Client: A leucine on a loop of the target, with a phenylalanine close by, stands out at this site. The target is endoribonuclease YbeY from Saganbacteria, and the binder is a nanobody.

Target sequence: MGMMKIFLNNKGQKNSQEEKIAGEEIKKEILKVLKTHKTEGELSITFGDGELLRKINKKYRKKNKTTDVLSFNLGDEKKIMGDIYISIPAAKKQAKEYNVSLKDELLRLAEHGTLHVLGYTHKEMGL

Starting nanobody: QVQLQESGGGLVQAGGSLRLSCAASGNIFSIIALGWYRQAPGKEREFVAAIFPLDTTKYADSVKGRFTISRDNAKNTVYLQMNSLKPEDTAVYYCASENGTYWGQGTQVTVSS

Folding the sequences together gives this model.
Amino acid sequence: MGMMKIFLNNKGQKNSQEEKIAGEEIKKEILKVLKTHKTEGELSITFGDGELLRKINKKYRKKNKTTDVLSFNLGDEKKIMGDIYISIPAAKKQAKEYNVSLKDELLRLAEHGTLHVLGYTHKEMGL
Amino acid sequence: QVQLQESGGGLVQAGGSLRLSCAASGNIFSIIALGWYRQAPGKEREFVAAIFPLDTTKYADSVKGRFTISRDNAKNTVYLQMNSLKPEDTAVYYCASENGTYWGQGTQVTVSS
């Protein structure tokens, strides 16, 4: 069994205790997903403010990129070197819209980004 | 169309240092993340280091603490500073974009004992 490391980062905002607890639960759930896919390597997940994803999208002029989660991989599907960015404000808005907790929406976005790093398309993810 | 060009390889004695460069040209805005890979004769290509948006970096365990990846966006160039080189670092070093979309031609690094 290879080693799987997940790093959580926060940008542009001070975390509430609720957000810190949600981060650790998200890490646990993402580890389960990666274990199910027999994946090793490293994954970074950054939770940022509304400017974070806008800056990345603007700088790299990405077409069809969402404003809630972005993900990248410089490894392969078995040994990932992945990087995920999640907008906290977008997650809050979507949680209200979907009538779910912020934690559940952050998890959904993190799972979405993780599957994208693993090479799944939007169609394969049921989105 | 993107072109990636590595440079800076060469022969160096164990314990020495080299700095590799990967210059990007063409439609460079289609590249978001860049990484370094290496392949020794008869071995599979292996990941070495990557740099992502917001300058998040990742390294293979075998090079952590010895190699540093960095980026100069004004020059559209990514660097790999390689210190404390060992004979097992001998390989052709390749620069590549995310998902293996673009690859450079490679630069040889040879570390003599």
């Amino acid at each position: 069994m290879g080693m799987m490391k997940i790093f959580l980062n926060n940008k542009g905002q001070k975390n509430s205790q609720e957000e810190k607890i949600a981060g650790e639960e998200i890490k646990k759930e993402i580890l389960k997903v990666l274990k199910t896919h027999k994946t090793e390597g490293e994954l970074s997940i950054t939770f940022g403010d509304g400017e974070l994803l806008r800056k990345i999208n603007k700088k790299y002029r990405k077409k069809n990129k969402t404003t809630d989660v972005l993900s990248f991989n410089l490894g392969d599907e078995k040994k990932i070197m992945g990087d995920i960015y999640i907008s906290i404000p977008a997650a809050k808005k979507q949680a209200k819209e979907y009538n779910v907790s912020l934690k559940d929406e952050l998890l959904r976005l993190a799972e979405h980004g993780t599957l994208h790093v693993l090479g799944y398309t939007h169609k394969e993810m049921g989105l | 169309q993107v072109q990636l060009q590595e440079s800076g390889g060469g022969l160096v004695q164990a314990g020495g240092s080299l700095r590799l460069s990967c210059a990007a040209s063409g439609n460079i805005f289609s590249i978001i993340a860049l990484g370094w890979y290496r392949q020794a004769p008869g071995k599979e290509r292996e990941f070495v280091a990557a740099i992502f948006p917001l300058d998040t970096t990742k390294y293979a365990d075998s090079v952590k603490g010895r190699f540093t990846i960095s980026r100069d966006n004004a020059k559209n160039t990514v660097y790999l500073q390689m210190n404390s080189l060992k004979p097992e670092d001998t390989a052709v070093y390749y620069c590549a974009s995310e998902n293996g979309t673009y690859w450079g031609q490679g630069t040889q690094v040879t570390v003599s004992s």

How do they meet?

Consultant: Every structure and outcome here is a model's prediction, plausible but untested by experiment. Numbering is sequential along each chain, not an antibody scheme.

That leucine is target L74. Binder A33, A50 and F52 lie against it, and binder Y37 hydrogen-bonds to its backbone. In the binder's CDR2 loop, P53 nestles among target I56, Y60, F72 and Y85, while binder K58 and D61 form salt bridges with target E42 and K5.

Client: What happens with F52V and P53G in CDR2, plus E98L in CDR3?

Consultant: This variant is predicted to bind far worse, and has no reliable pose. In the parent, the best design so far, binder F52 and P53 together cover target F72, L74 and Y85. Smaller residues may leave that greasy surface bare, but no single replacement can be blamed.

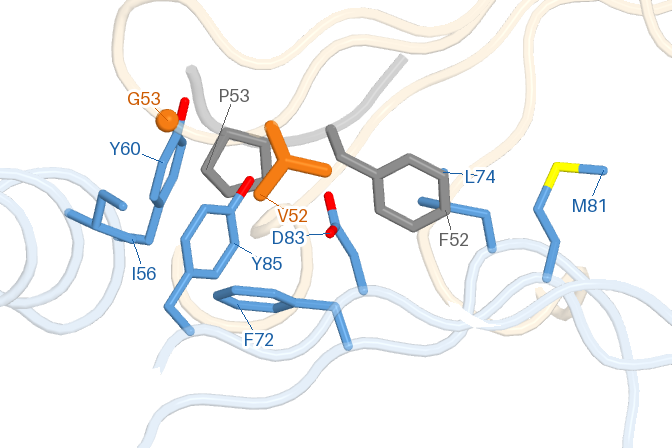
F52V and P53G near target F72, L74 and Y85, with old side chains gray, new ones orange and target residues blue. Here and below, any dashes link polar atoms that lie close in one sampled model; the discussion ignores those that don't recur across predictions.

Client: And A96V, at the base of CDR3?

Consultant: Predicted binding is improved, so this becomes the parent. Valine, like alanine, only grazes target L74, while binder Y37 gains contact with target M125. The extra bulk may help indirectly by settling neighbouring side chains.

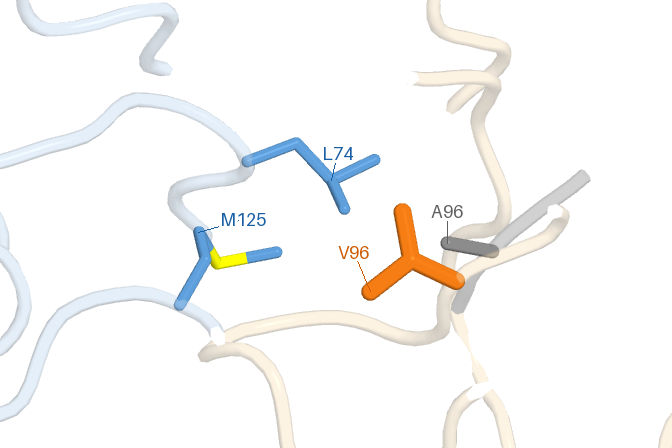
A96V with target L74 and M125.

Client: How about A33R, P53V and G100F, one in each CDR?

Consultant: The combination ranks far worse and cannot be placed with confidence. In the parent, binder A33 sits against target L74, P53 occupies the aromatic patch, and G100 just reaches target M125. A long, charged arginine could be hard to fit beside L74, though either other replacement might be responsible.

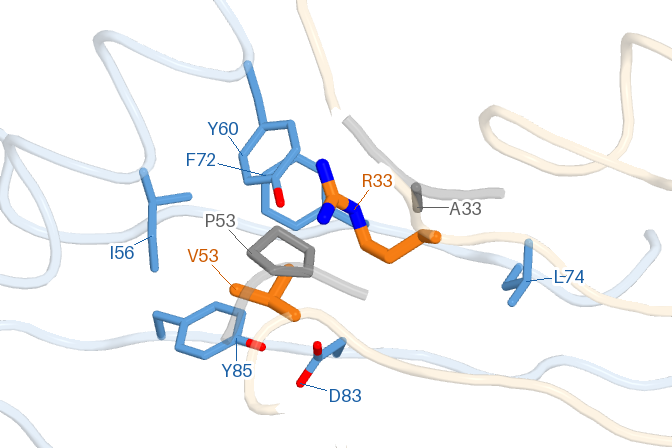
P53V and A33R with target Y60, F72, L74 and Y85.

Client: What does F52W do alone?

Consultant: It is predicted to weaken binding greatly. Tryptophan retains target F72, L74 and D83 and adds M81 and G82, but binder Y37 loses target M125 and binder K58 stops packing against target E42. The larger ring probably disturbs the surrounding fit despite touching more.

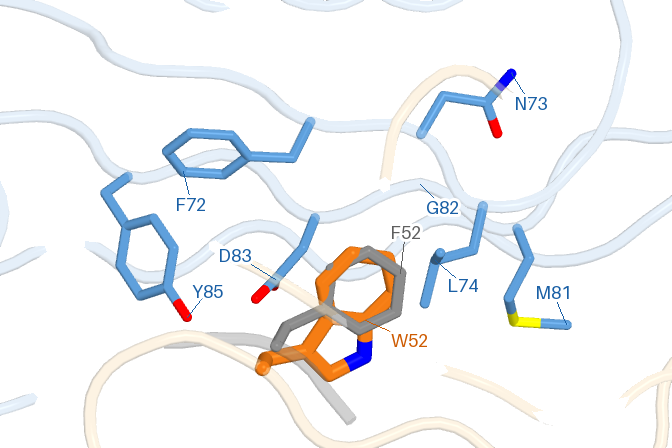
F52W among target F72, L74, M81, G82 and D83.

Client: And F52K at the same position?

Consultant: Predicted binding is essentially unchanged, and the parent keeps F52. Lysine reaches the same target residues as phenylalanine and adds a salt bridge with D83. The pose shifts, bringing binder A33 and E98 onto target F72 but breaking the hydrogen bond from binder K58 to target S44. Gains and losses seem to cancel.

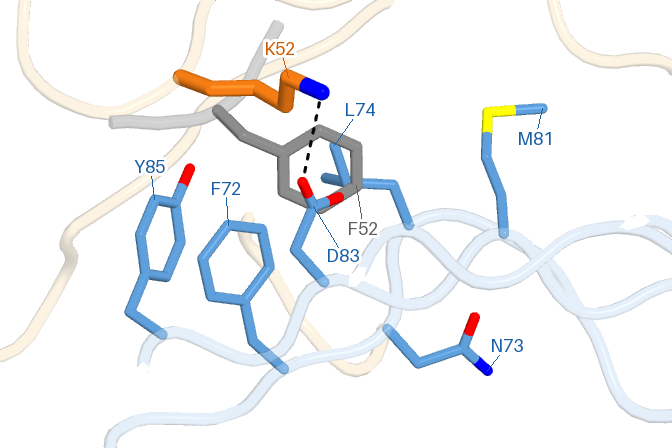
F52K with target F72, L74 and D83.

Client: What of I31F in CDR1, F52G, and N99F in CDR3?

Consultant: Predicted binding is sharply reduced, with no dependable pose. In the parent, binder I31 only brushes target Y60, whereas N99 lies against target Y120 and shares a backbone hydrogen bond with target N73. Removing the side chain at 52 may leave a gap, and the new rings may crowd their loops; these effects cannot be separated.

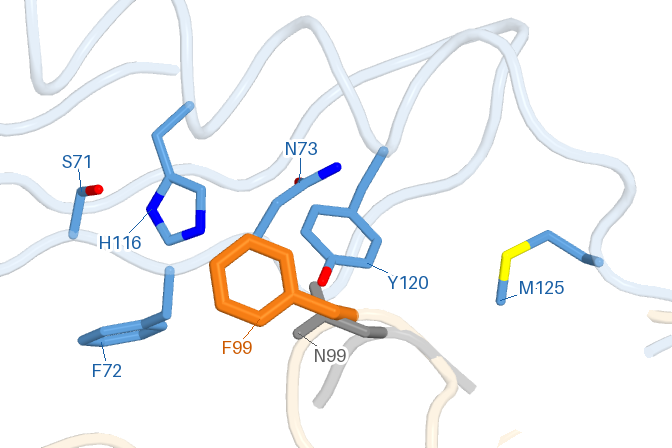
N99F with target N73, Y120 and M125.

Client: Suppose CDR1 takes F29Y and A33P, and CDR3 takes G100L?

Consultant: That variant is predicted to bind better, and all three carry forward. Binder residue 29 moves from target R61 to K59 and K62, and binder E98 now forms a salt bridge with R61. Proline at 33 reaches target F72 and N73 as well as L74, and leucine at 100 covers target L74 and G75. Fuller nonpolar enclosure of that loop is a plausible reason, although the credit belongs to the set.

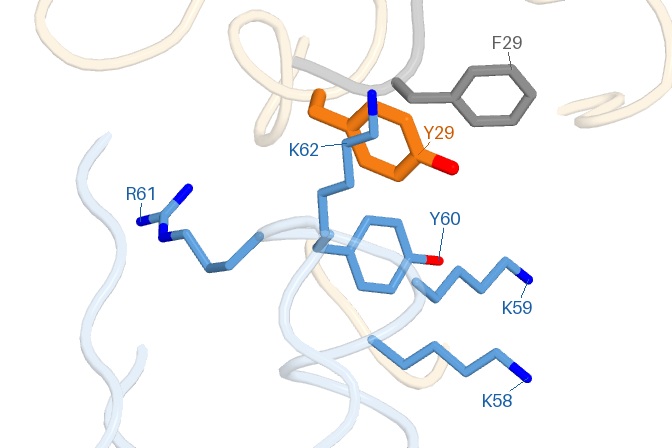
F29Y with target K59, R61 and K62.

Client: Does A50V in CDR2 matter?

Consultant: It ranks about level with the parent and is not kept. Either side chain rests on target L74, and binder Y37 now packs there too. There appears to be room for valine, but little reward.

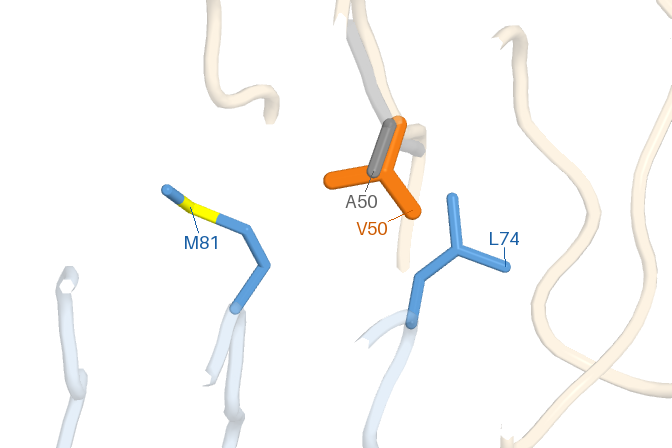
A50V with target L74 and M81.

Client: What about P53A, with S97H and E98T in CDR3?

Consultant: Together they are predicted to weaken binding severely, and no trustworthy pose emerges. They remove the proline ring from the target's aromatic patch and the charge that pairs with target R61, and enlarge a serine that skims target L74. Any of these could contribute.

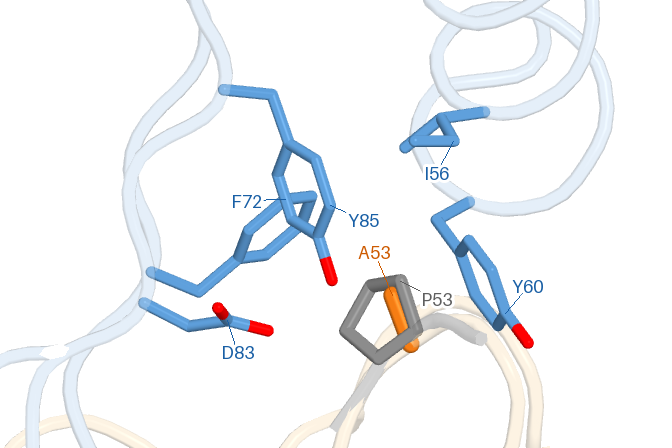
P53A with target I56, Y60, F72 and Y85.

Client: And E98N by itself?

Consultant: Predicted binding hardly moves, so E98 stays. The salt bridge to target R61 disappears and binder Y29 leaves target K59, while binder N99 gains a hydrogen bond to target N73. The bridge looks dispensable, perhaps because water competes for surface charges.

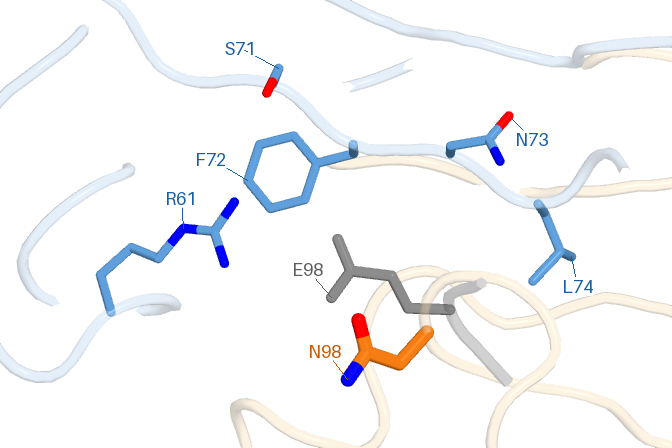
E98N with target R61, N73 and L74.

Client: How does Y59A, at the end of the binder's CDR2, fare?

Consultant: It ranks better and becomes the parent. Neither side chain has a stable contact with the target, so the effect is presumably indirect. Binder Y37 and F47 close onto target L74, and binder L54 gains a backbone hydrogen bond to target Y60. In exchange, binder Y29, A50 and F52 lose target K62, L74 and F72, respectively.

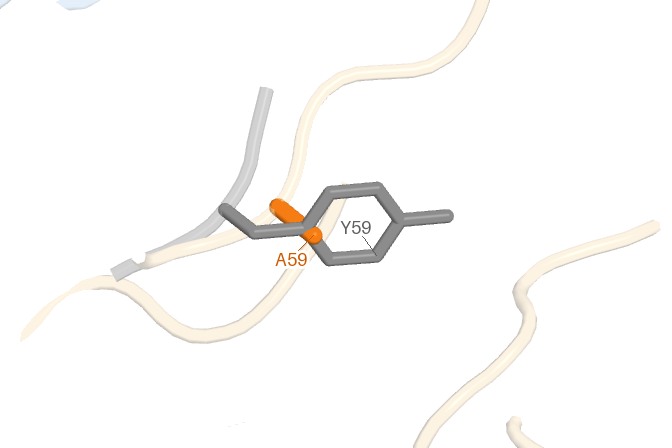
Y59A on the binder, with no target residue near enough to draw.

Client: What does S97G do?

Consultant: Predicted binding is about the same, and serine stays. Both residues barely reach target L74, so the side chain seems to contribute little. A backbone hydrogen bond from binder P53 to target Y85 appears, without evident benefit.

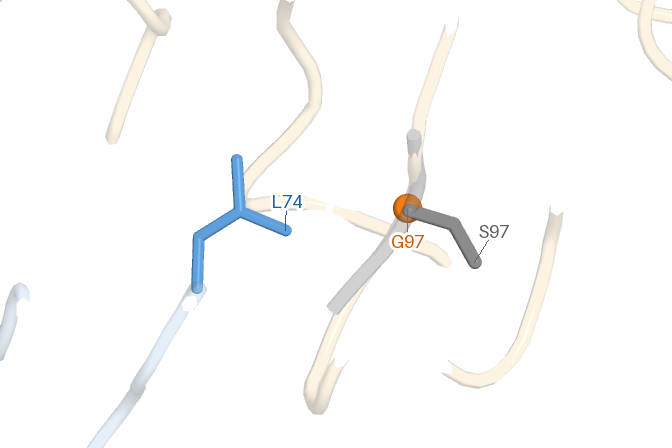
S97G with target L74.

Client: And P53L and D55F in CDR2, together with L100I?

Consultant: This ranks far worse, leaving the pose uncertain. In the parent, binder P53 fits against target Y60, F72 and Y85, binder D55 grazes Y60, and binder L100 lies along target L74 to D76. The replacements are all hydrophobic, which suggests that greasiness cannot substitute for shape.

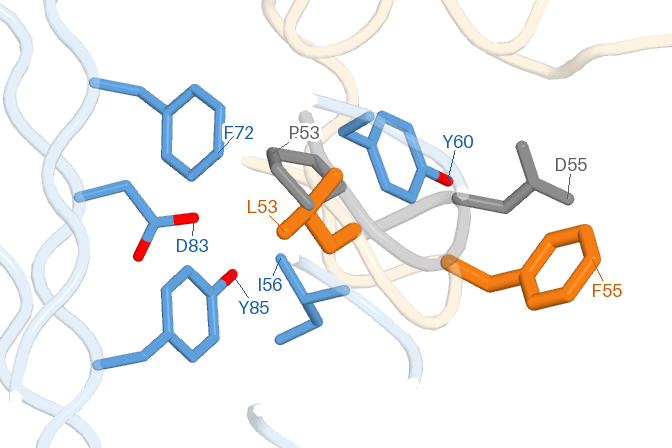
P53L and D55F with target Y60, F72 and Y85.

Client: What about N27H in CDR1?

Consultant: It is predicted to bind worse. Asparagine just touches target K62, and histidine finds no lasting partner. Binder L54 loses its hydrogen bond to target Y60, while the contacts given up with Y59A return. The local contacts do not explain the decline.

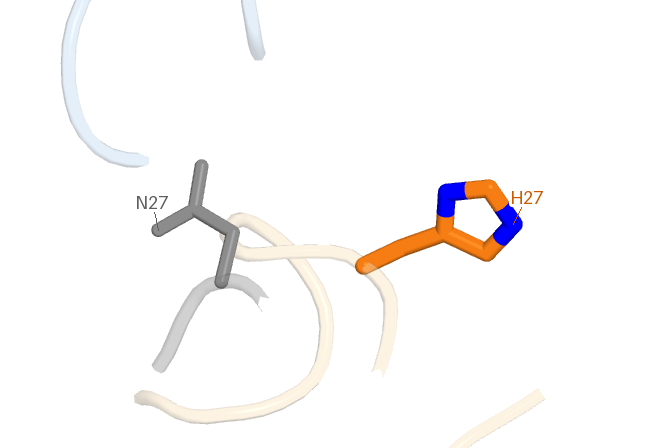
N27H, with the old binder laid onto the new pose and no target residue near enough to draw.

Client: How do Y29S and I32L in CDR1 behave with V96A?

Consultant: Predicted binding is reduced. Serine hydrogen-bonds to the backbone of target K59 but gives up the ring's packing against K59 and Y60, and leucine at 32 scarcely reaches Y60, where isoleucine sits snugly. Residue 96 still only brushes target L74, while binder Y37 and F47 stop packing there. Looser cover of the target helix may matter, as may undoing A96V.

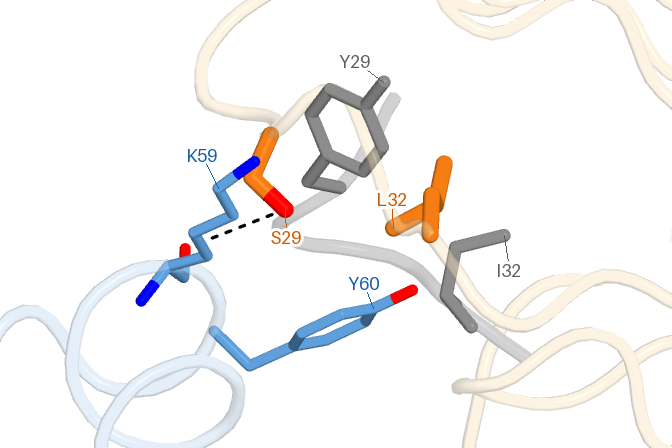
Y29S and I32L with target K59 and Y60.

Client: What follows from L34I in CDR1?

Consultant: It leaves predicted binding much as it is, and the parent keeps leucine. Both isomers make only glancing contact with target L74, which may be why the change in branching matters so little. Binder F47 comes away from L74 at no evident cost.

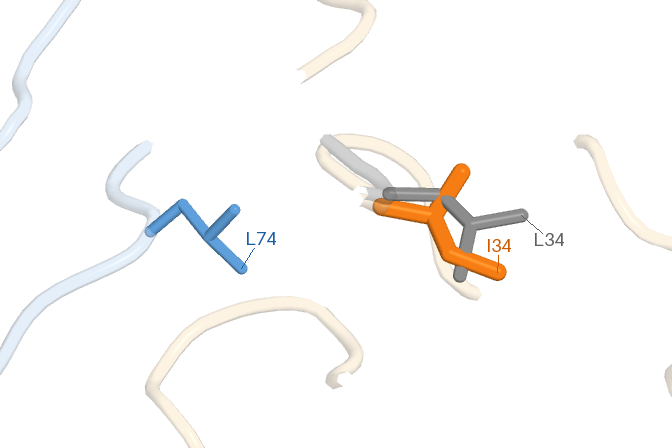
L34I with target L74.

Client: And Y29A alone?

Consultant: That variant ranks worse. Alanine hardly reaches target K59 and Y60, where tyrosine rests, which suggests that this position needs a larger side chain. Binder Y37 and F47 lose their packing on target L74, and binder L54 its hydrogen bond to target Y60; gains elsewhere apparently do not compensate.

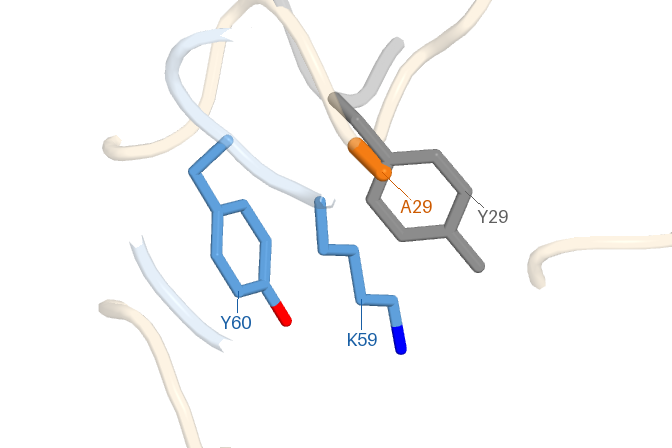
Y29A with target K59 and Y60.

Client: Which design is best overall?

Consultant: The parent carrying F29Y, A33P, Y59A, A96V and G100L. It ranks far better than the starting nanobody, and its interface is predicted with confidence.

Final nanobody: QVQLQESGGGLVQAGGSLRLSCAASGNIYSIIPLGWYRQAPGKEREFVAAIFPLDTTKAADSVKGRFTISRDNAKNTVYLQMNSLKPEDTAVYYCVSENLTYWGQGTQVTVSS

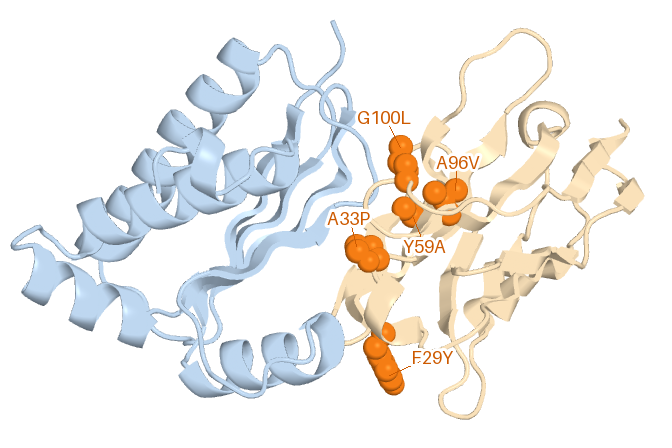
The whole final complex, with the target pale blue, the binder pale orange and the side chains that differ from the start as orange spheres.

Client: So what does this target want from a binder?

Consultant: The predictions favor a close-fitting, largely nonpolar cradle for target L74, made by binder P33, Y37, F47 and L100, with valine nearby at 96. Binder Y37 and N99 add hydrogen bonds to the target backbone at L74 and N73. Beside this, the favored design sets P53 against target Y60, F72 and Y85, and covers the target helix with an aromatic ring at 29 and isoleucine at 32. Binder K58 and D61 supply salt bridges, though no variant tests them. Away from direct contact, alanine is preferred to tyrosine at binder position 59.

Binder position 52 accepts phenylalanine or lysine, but the predictions argue against tryptophan there, small side chains at 29 and histidine at 27. They also favor leaving P53 alone: every variant replacing it ranks far worse, although each carries other replacements too.